# Mutating a nanobody against an Enterobacterales gene expression modulator

Target, the gene expression modulator: MQYARTMTKKDWLYILRQLRHKESLEKIIDKKNYELSDAELAVFWGAADHRLAELITGTLYDHVPVEIWRHVR

Starting nanobody, numbered sequentially along the chain: QVQLVESGGGLVQAGGSLRLSCAVSGRAVSKYNMGWFRQAPGKEREFVAGINGRDGSTYVADSAKGRFTISRDNAKNSVYLQMDSLKPEDTALYYCAAGLGLRLYSLDDERDYSYWGQGTQVTVSS

A model of the two together, with the target as the first chain:
């Protein structure tokens, strides 16, 4: 098992911000769903949701506004 | 490789029941939004029911509410659609679909699903 520091949401978001397109983001999420433990995924999914919001709105956020999340059905 | 295989379709009299199954390989269903869609001849494909991958909550289209129930079995990596009180207007090709469980994706929007089965035919006679 490789020793590594615990990844935070901000660490993941920094990585995901290298992705400029929704399709590229989707491919990485699909891969991480396979690779990461459930505990790691909980943190990663937070960053993934944040980055998708940024890609859809064309705006970088420190905190995604609450009104953006209210479009979930 | 991800595959979704529907089964359980067939011919049934109005008022009857069928249970559709969707066996998923290559991915764990618990990590994905899973949905059932249907398409009758000459109509657009429409949402029937979905289950959110992260929290297991379900959503059923108004046309099927009270009659259809979606469920999943993580151990069998499968999703089911229990269809009761079937009507002739339920006649359609039924598709299973899987999509990423992103918070901004919707259960009822087919554009938010990336993997699709080939469909199973349900025919309801009067």
């Amino acid at each position: 098992m490789q020793y590594a520091r615990t990844m935070t949401k901000k660490d993941w978001l920094y990585i995901l911000r290298q992705l400029r397109h929704k399709e590229s983001l989707e491919k990485i999420i699909d891969k991480k769903n396979y690779e990461l433990s459930d505990a790691e995924l909980a943190v990663f999914w937070g960053a993934a949701d944040h980055r998708l919001a940024e890609l859809i709105t064309g705006t970088l956020y420190d905190h995604v506004p609450v009104e953006i999340w209210r479009h979930v059905r | 490789q991800v595959q979704l295989v529907e089964s359980g379709g067939g011919l049934v009299q109005a008022g009857g029941s069928l249970r559709l199954s969707c066996a998923v390989s290559g991915r764990a269903v618990s990590k994905y939004n899973m949905g059932w869609f249907r398409q009758a001849p000459g109509k657009e494909r429409e949402f029937v029911a979905g289950i959110n991958g992260r929290d297991g909550s379900t959503y059923v289209a108004d046309s099927a509410k009270g009659r259809f129930t979606i469920s999943r079995d993580n151990a069998k990596n499968s999703v089911y659609l229990q269809m009761d009180s079937l009507k002739p207007e339920d006649t359609a090709l039924y598709y299973c679909a899987a999509g990423l469980g992103l918070r901004l994706y919707s259960l009822d929007d087919e554009r938010d699903y990336s993997y699709w089965g080939q469909g199973t035919q349900v025919t309801v006679s009067s």

All structures and binding outcomes here come from computer prediction, not from measurement.

## 1. p.Lys31Ser and p.Leu100Tyr

The binder's Lys31, in CDR1, forms a salt bridge with target Asp38 and rests against Asn33, Leu41 and Trp45. Its Leu100, in CDR3, covers target Glu26, Ile29 and Asp30. The double mutant is predicted to bind far more weakly, with no reliable placement on the target. Serine gives up length and charge while tyrosine may crowd the site, and either could be responsible.

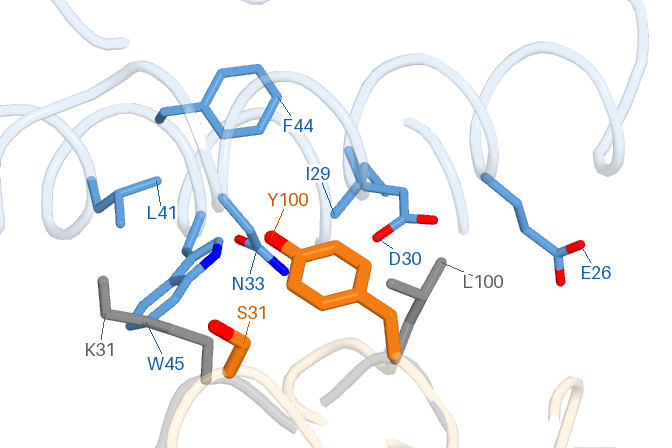
Mutations p.Leu100Tyr and p.Lys31Ser overlaid on the earlier pose near target Ile29, Asp30 and Trp45, with old side chains gray, new ones orange and target residues blue. These views use one predicted model apiece and draw its polar contacts as dashes; the text counts only contacts that most of the models share.

## 2. p.Lys31Arg

This mutation keeps a positive charge opposite target Asp38. Predicted binding is essentially unchanged. Arg31 retains the salt bridge and hydrogen-bonds to the target backbone at Asn33 and Leu36, but leaves Trp45. Gains and losses may cancel, and the starting sequence remains the working design.

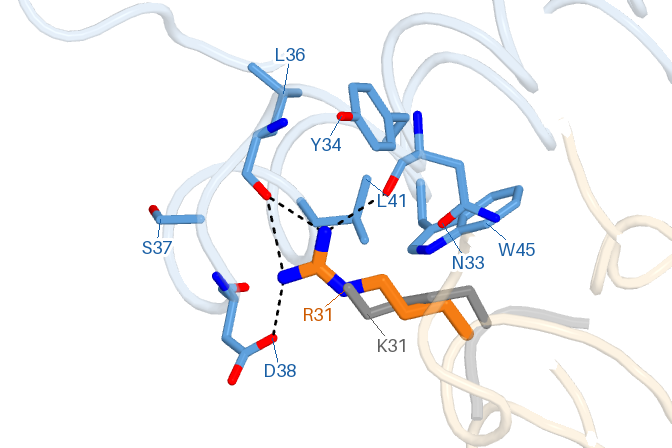
Mutation p.Lys31Arg with target Asn33, Leu36 and Asp38.

## 3. p.Tyr59Gln and p.Asp108Glu

Neither Tyr59 in CDR2 nor Asp108 in CDR3 touches the target consistently. Changing both gives a mutant predicted to bind much more weakly, and no dependable complex emerges. The contacts do not explain this, though either residue might support the nanobody's loop shape.

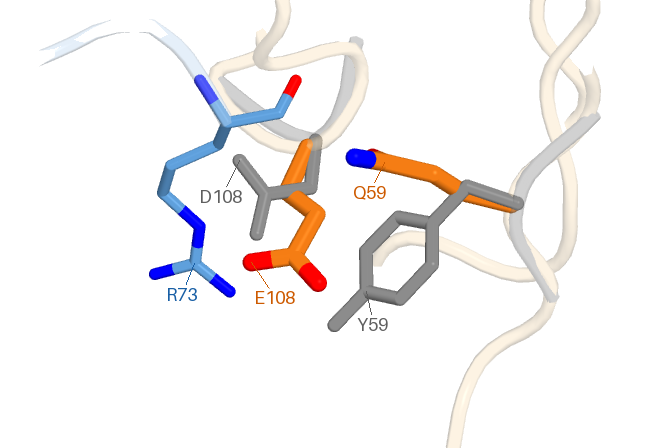
Mutations p.Asp108Glu and p.Tyr59Gln overlaid on the earlier pose, with target Arg73.

## 4. p.Leu100Phe and p.Tyr115Arg

In CDR3, Leu100 lies across target Glu26, Ile29 and Asp30, while Tyr115 leans on Asp30 and hydrogen-bonds to it. This mutant is predicted to bind far more weakly, and its position on the target is uncertain. A rigid ring may fit poorly at 100, or arginine may fail to replace tyrosine despite a charge that suits aspartate.

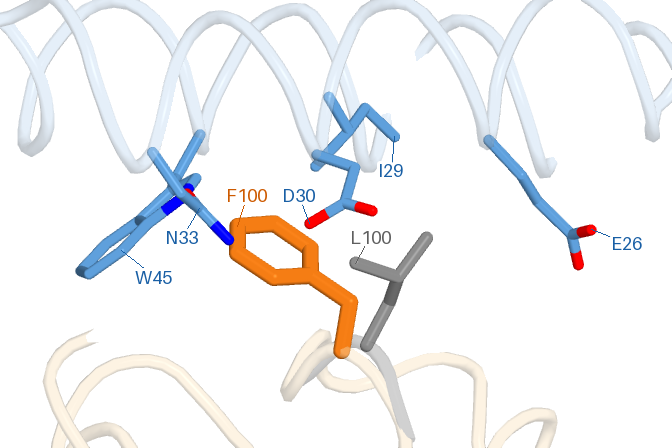
Mutation p.Leu100Phe overlaid on the earlier pose, with target Glu26, Ile29 and Asp30.

## 5. p.Lys31Arg and p.Arg103Lys

Lys31 pairs with target Asp38. Arg103, in CDR3, lies against target Asp49 and Trp69 and bonds to Asp49 through its backbone. Exchanging these basic residues leaves predicted binding about level. Arg31 behaves as before, and Lys103 keeps all of arginine's contacts, probably because a backbone bond and a long side chain are available to both.

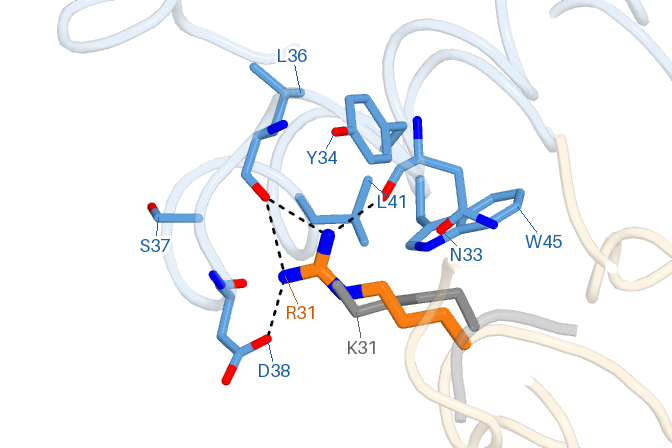
Mutation p.Lys31Arg beside target Asn33, Asp38 and Leu41.

## 6. p.Gly101Pro

Gly101 sits in CDR3 between two contacting leucines, with no lasting target contact of its own. With proline here, the nanobody is predicted to bind more tightly. Pro101 and binder Leu102 now press on target Trp45, while binder Lys31 loses both Trp45 and its salt bridge to Asp38. Proline likely helps by covering the aromatic surface and stiffening the loop. This mutant becomes the working design.

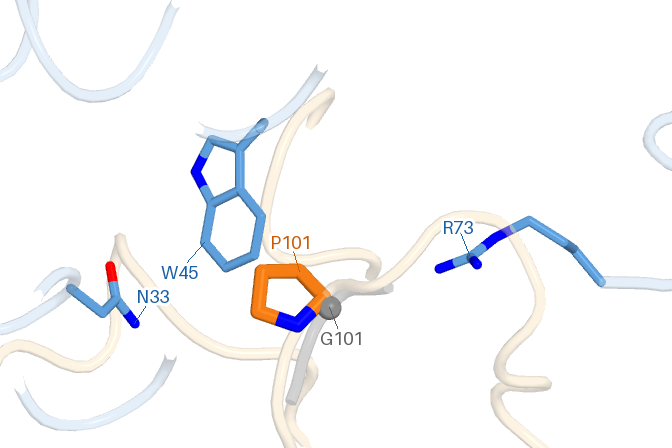
Mutation p.Gly101Pro with target Asn33 and Trp45.

## 7. p.Gly26Leu

Gly26, in CDR1, only grazes target Tyr34. Leucine makes no clear difference to predicted binding and comes no closer to a real contact. Binder Lys31 regains its salt bridge with target Asp38 as binder Arg27 loses one with Asp30, possibly an even trade. The working design keeps glycine.

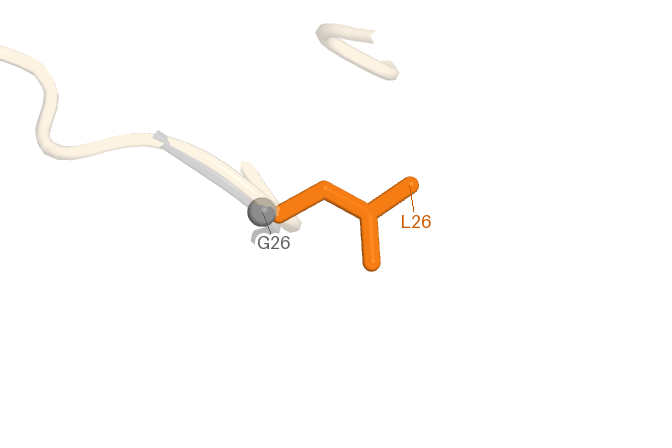
Mutation p.Gly26Leu, with no target residue close enough to draw.

## 8. p.Tyr32Phe and p.Arg54Phe

Tyr32, in CDR1, touches and hydrogen-bonds to target Asp30. Arg54, in CDR2, rests on target Trp45 and forms a salt bridge with Asp49. The mutant is predicted to bind much more weakly and finds no convincing pose. Phenylalanine can make neither polar interaction, so two acidic target residues would each lose a partner.

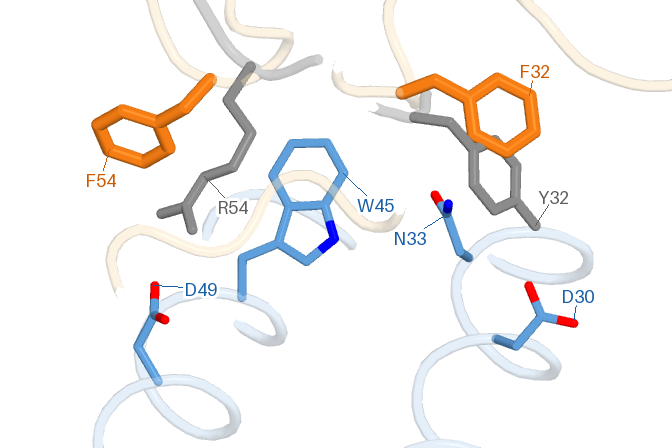
Mutations p.Tyr32Phe and p.Arg54Phe with target Asp30, Trp45 and Asp49.

## 9. p.Leu100Pro and p.Tyr115Asn

Binder Leu100 and Tyr115 both meet target Asp30, and the leucine also covers Glu26 and Ile29. With both shortened, far weaker binding is predicted. Pro100 just brushes Glu26 and Ile29, and Asn115 has no stable contact. Lost coverage of this helix is a plausible cause, though the two mutations cannot be separated.

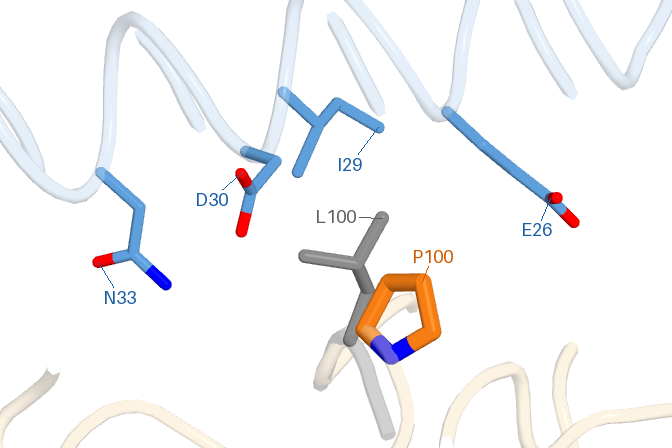
Mutation p.Leu100Pro with target Glu26, Ile29 and Asp30.

## 10. p.Ser106Met

Ser106, in CDR3, skims the target's last residue, Arg73. The methionine mutant is predicted to bind about as tightly as the working design. Met106 does settle against Arg73, but contact with a possibly mobile chain end may be worth little. Serine stays.

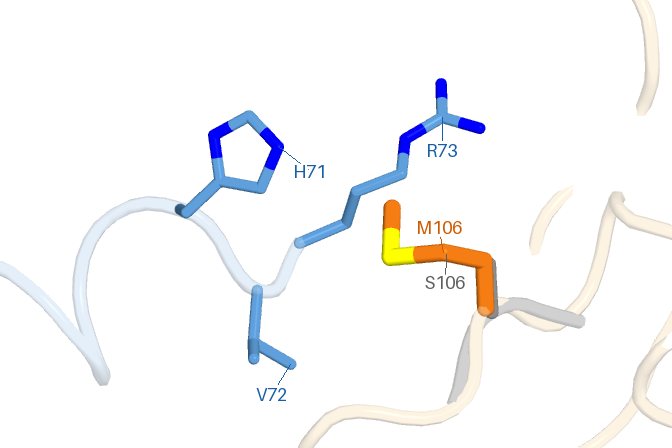
Mutation p.Ser106Met near target Val72 and Arg73.

## 11. p.Lys31Arg and p.Asp112Asn

Lys31 now touches target Asn33 and Leu41 and hydrogen-bonds to the backbone of Asn33 and Leu36. Asp112, in CDR3, has no regular target contact. Together, the mutations are predicted to make the nanobody bind more tightly, and both enter the working design.

Arg31 keeps lysine's contacts and restores the salt bridge to target Asp38. Asn112 stays off the interface, but binder Tyr59 and Leu107 now meet target Arg73, the latter with a hydrogen bond between backbones. Arginine's reach could matter, or removing a negative charge could resettle CDR3. Since p.Lys31Arg was neutral before Pro101 arrived, neither mutation can be credited alone.

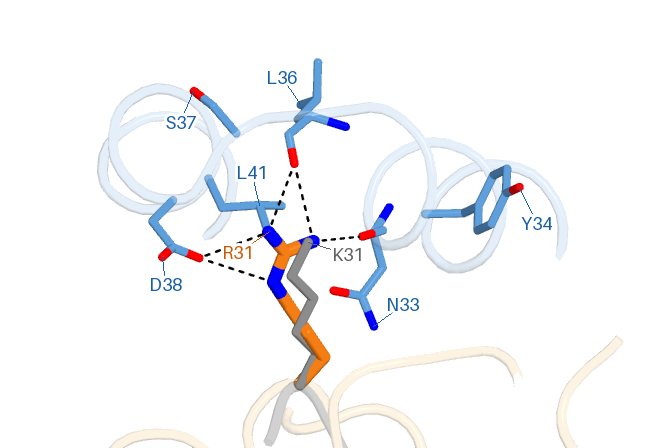
Mutation p.Lys31Arg facing target Asn33, Leu36 and Asp38.

## 12. p.Ser106Pro

Binder Ser106 lightly touches target Val72 and Arg73. Predicted binding holds steady with proline, which sits against Val72. As with methionine, an added contact at this edge seems to count for little, and the mutation is not kept.

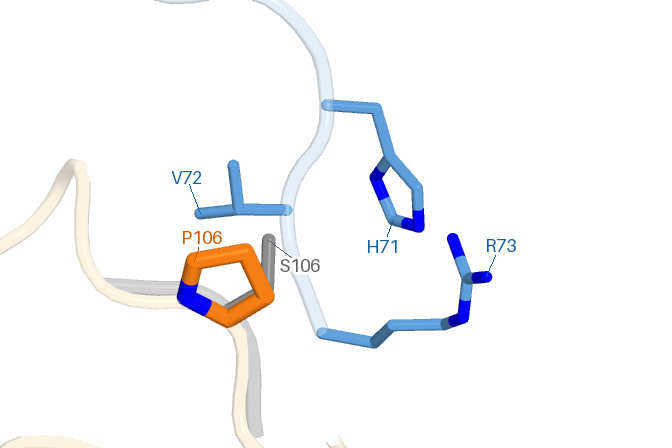
Mutation p.Ser106Pro near target Val72 and Arg73.

## 13. p.Tyr32Ile

Binder Tyr32 hydrogen-bonds to target Asp30. The isoleucine mutant is predicted to bind comparably, so the working design stands. Ile32 loses the bond and only glances off target Asn33. The bond therefore looks dispensable here, which casts more suspicion on p.Arg54Phe in mutant 8.

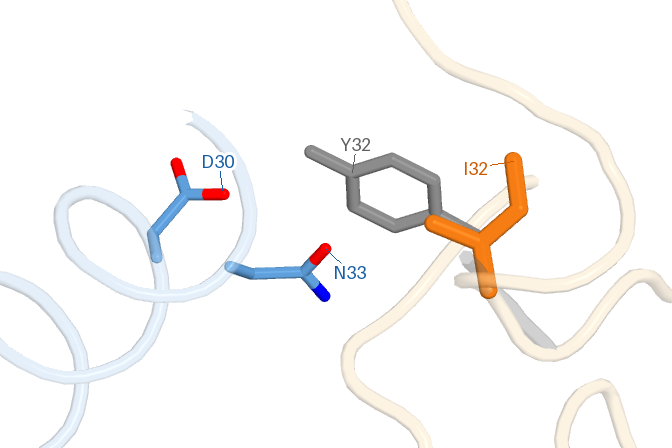
Mutation p.Tyr32Ile with target Asp30 and Asn33.

## 14. p.Pro101Met and p.Tyr105Arg

In CDR3, Pro101 rests on target Trp45, while Tyr105 lies against target Lys22, Glu26 and Leu52 and hydrogen-bonds to Glu26. This pair is predicted to bind more weakly. Met101 still touches Trp45, and Arg105 forms a salt bridge with Glu26 but loses Lys22. The cost may come from a looser loop, from replacing the ring with a positive charge near that lysine, or from both.

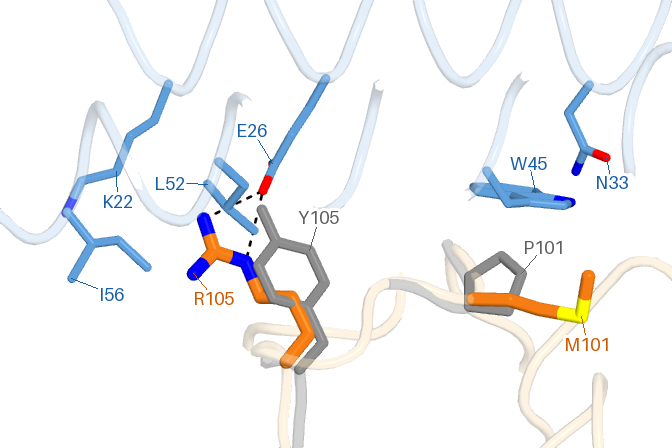
Mutations p.Tyr105Arg and p.Pro101Met with target Lys22, Glu26, Trp45 and Leu52.

## 15. p.Leu104Thr

Leu104, in CDR3, nestles among target Leu52, Ala53, Ile56, Ile68 and Trp69. With threonine, the mutant is predicted to bind more weakly. Thr104 reaches only Ile56 and Val72, and the backbone bond from binder Leu107 to target Arg73 disappears. A smaller, polar side chain probably underfills this hydrophobic pocket.

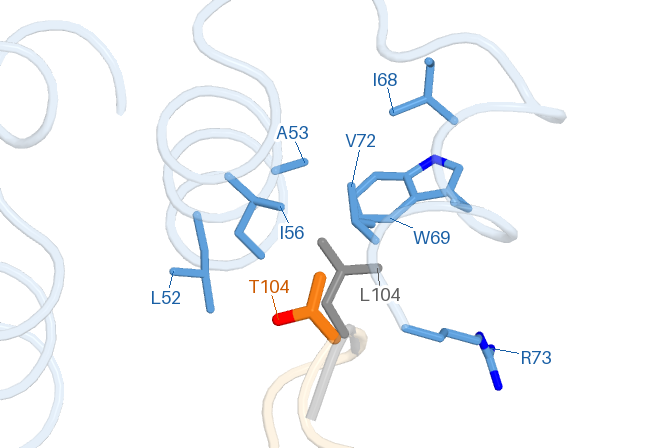
Mutation p.Leu104Thr among target Leu52, Ile56, Ile68, Trp69 and Val72.

## 16. p.Arg54Trp and p.Tyr105Phe

Binder Arg54 lies on target Trp45 and pairs with Asp49, while binder Tyr105 offers its hydroxyl to target Glu26. Much weaker binding is predicted for the double mutant. Trp54 still contacts Trp45, and Phe105 keeps Lys22, Glu26 and Leu52, but the salt bridge and hydrogen bond are gone. Packing alone apparently cannot make up for the two losses together.

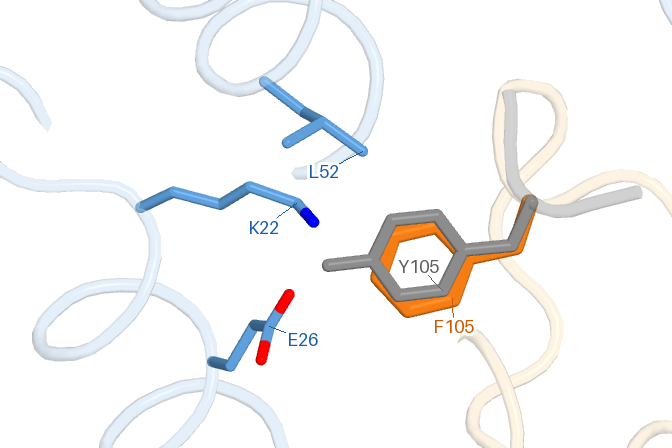
Mutation p.Tyr105Phe with target Lys22, Glu26 and Leu52.

## What the predictions favor

The best design is mutant 11, carrying p.Lys31Arg, p.Gly101Pro and p.Asp112Asn. It is predicted to bind far more tightly than the starting nanobody, with a confidently modelled interface.

Final sequence: QVQLVESGGGLVQAGGSLRLSCAVSGRAVSRYNMGWFRQAPGKEREFVAGINGRDGSTYVADSAKGRFTISRDNAKNSVYLQMDSLKPEDTALYYCAAGLPLRLYSLDDERNYSYWGQGTQVTVSS

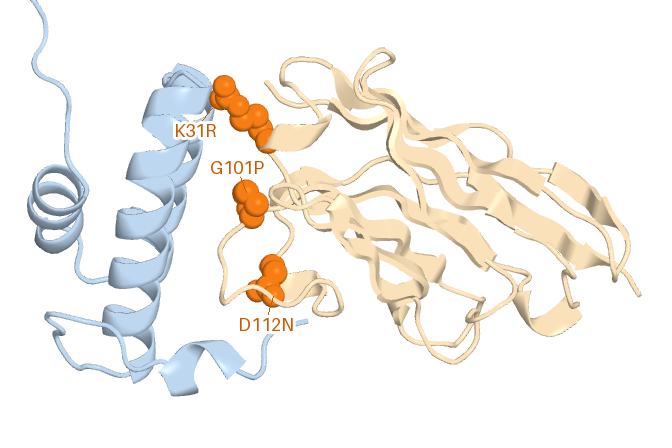
The final complex, with the target pale blue, the nanobody pale orange and the changed side chains as orange spheres.

The predictions favor a hydrophobic CDR3 laid across the target's helices. Binder Leu100 and Leu102 cover target Ile29, Pro101 rests on Trp45, and Leu104 fills the pocket between Leu52 and Trp69. Proline at 101 and leucine at 104 have the clearest support, from single mutations.

Around this core, the target's acidic residues appear to want polar partners: binder Arg31 for Asp38, Arg54 for Asp49, Tyr105 for Glu26 and Tyr115 for Asp30. Much of that evidence comes from double mutants, so individual shares remain uncertain. Binder Tyr59, Leu107 and Asp108 end up holding target Arg73, the last through a salt bridge.

Binder positions 26, 32 and 106 tolerate some change without predicted gain, and 103 accepts lysine alongside Arg31. The predictions argue against a small polar residue at 104 and, more tentatively, against aromatics at 54, replacing Leu100, Tyr105 or Tyr115, and changing Tyr59 and Asp108 together.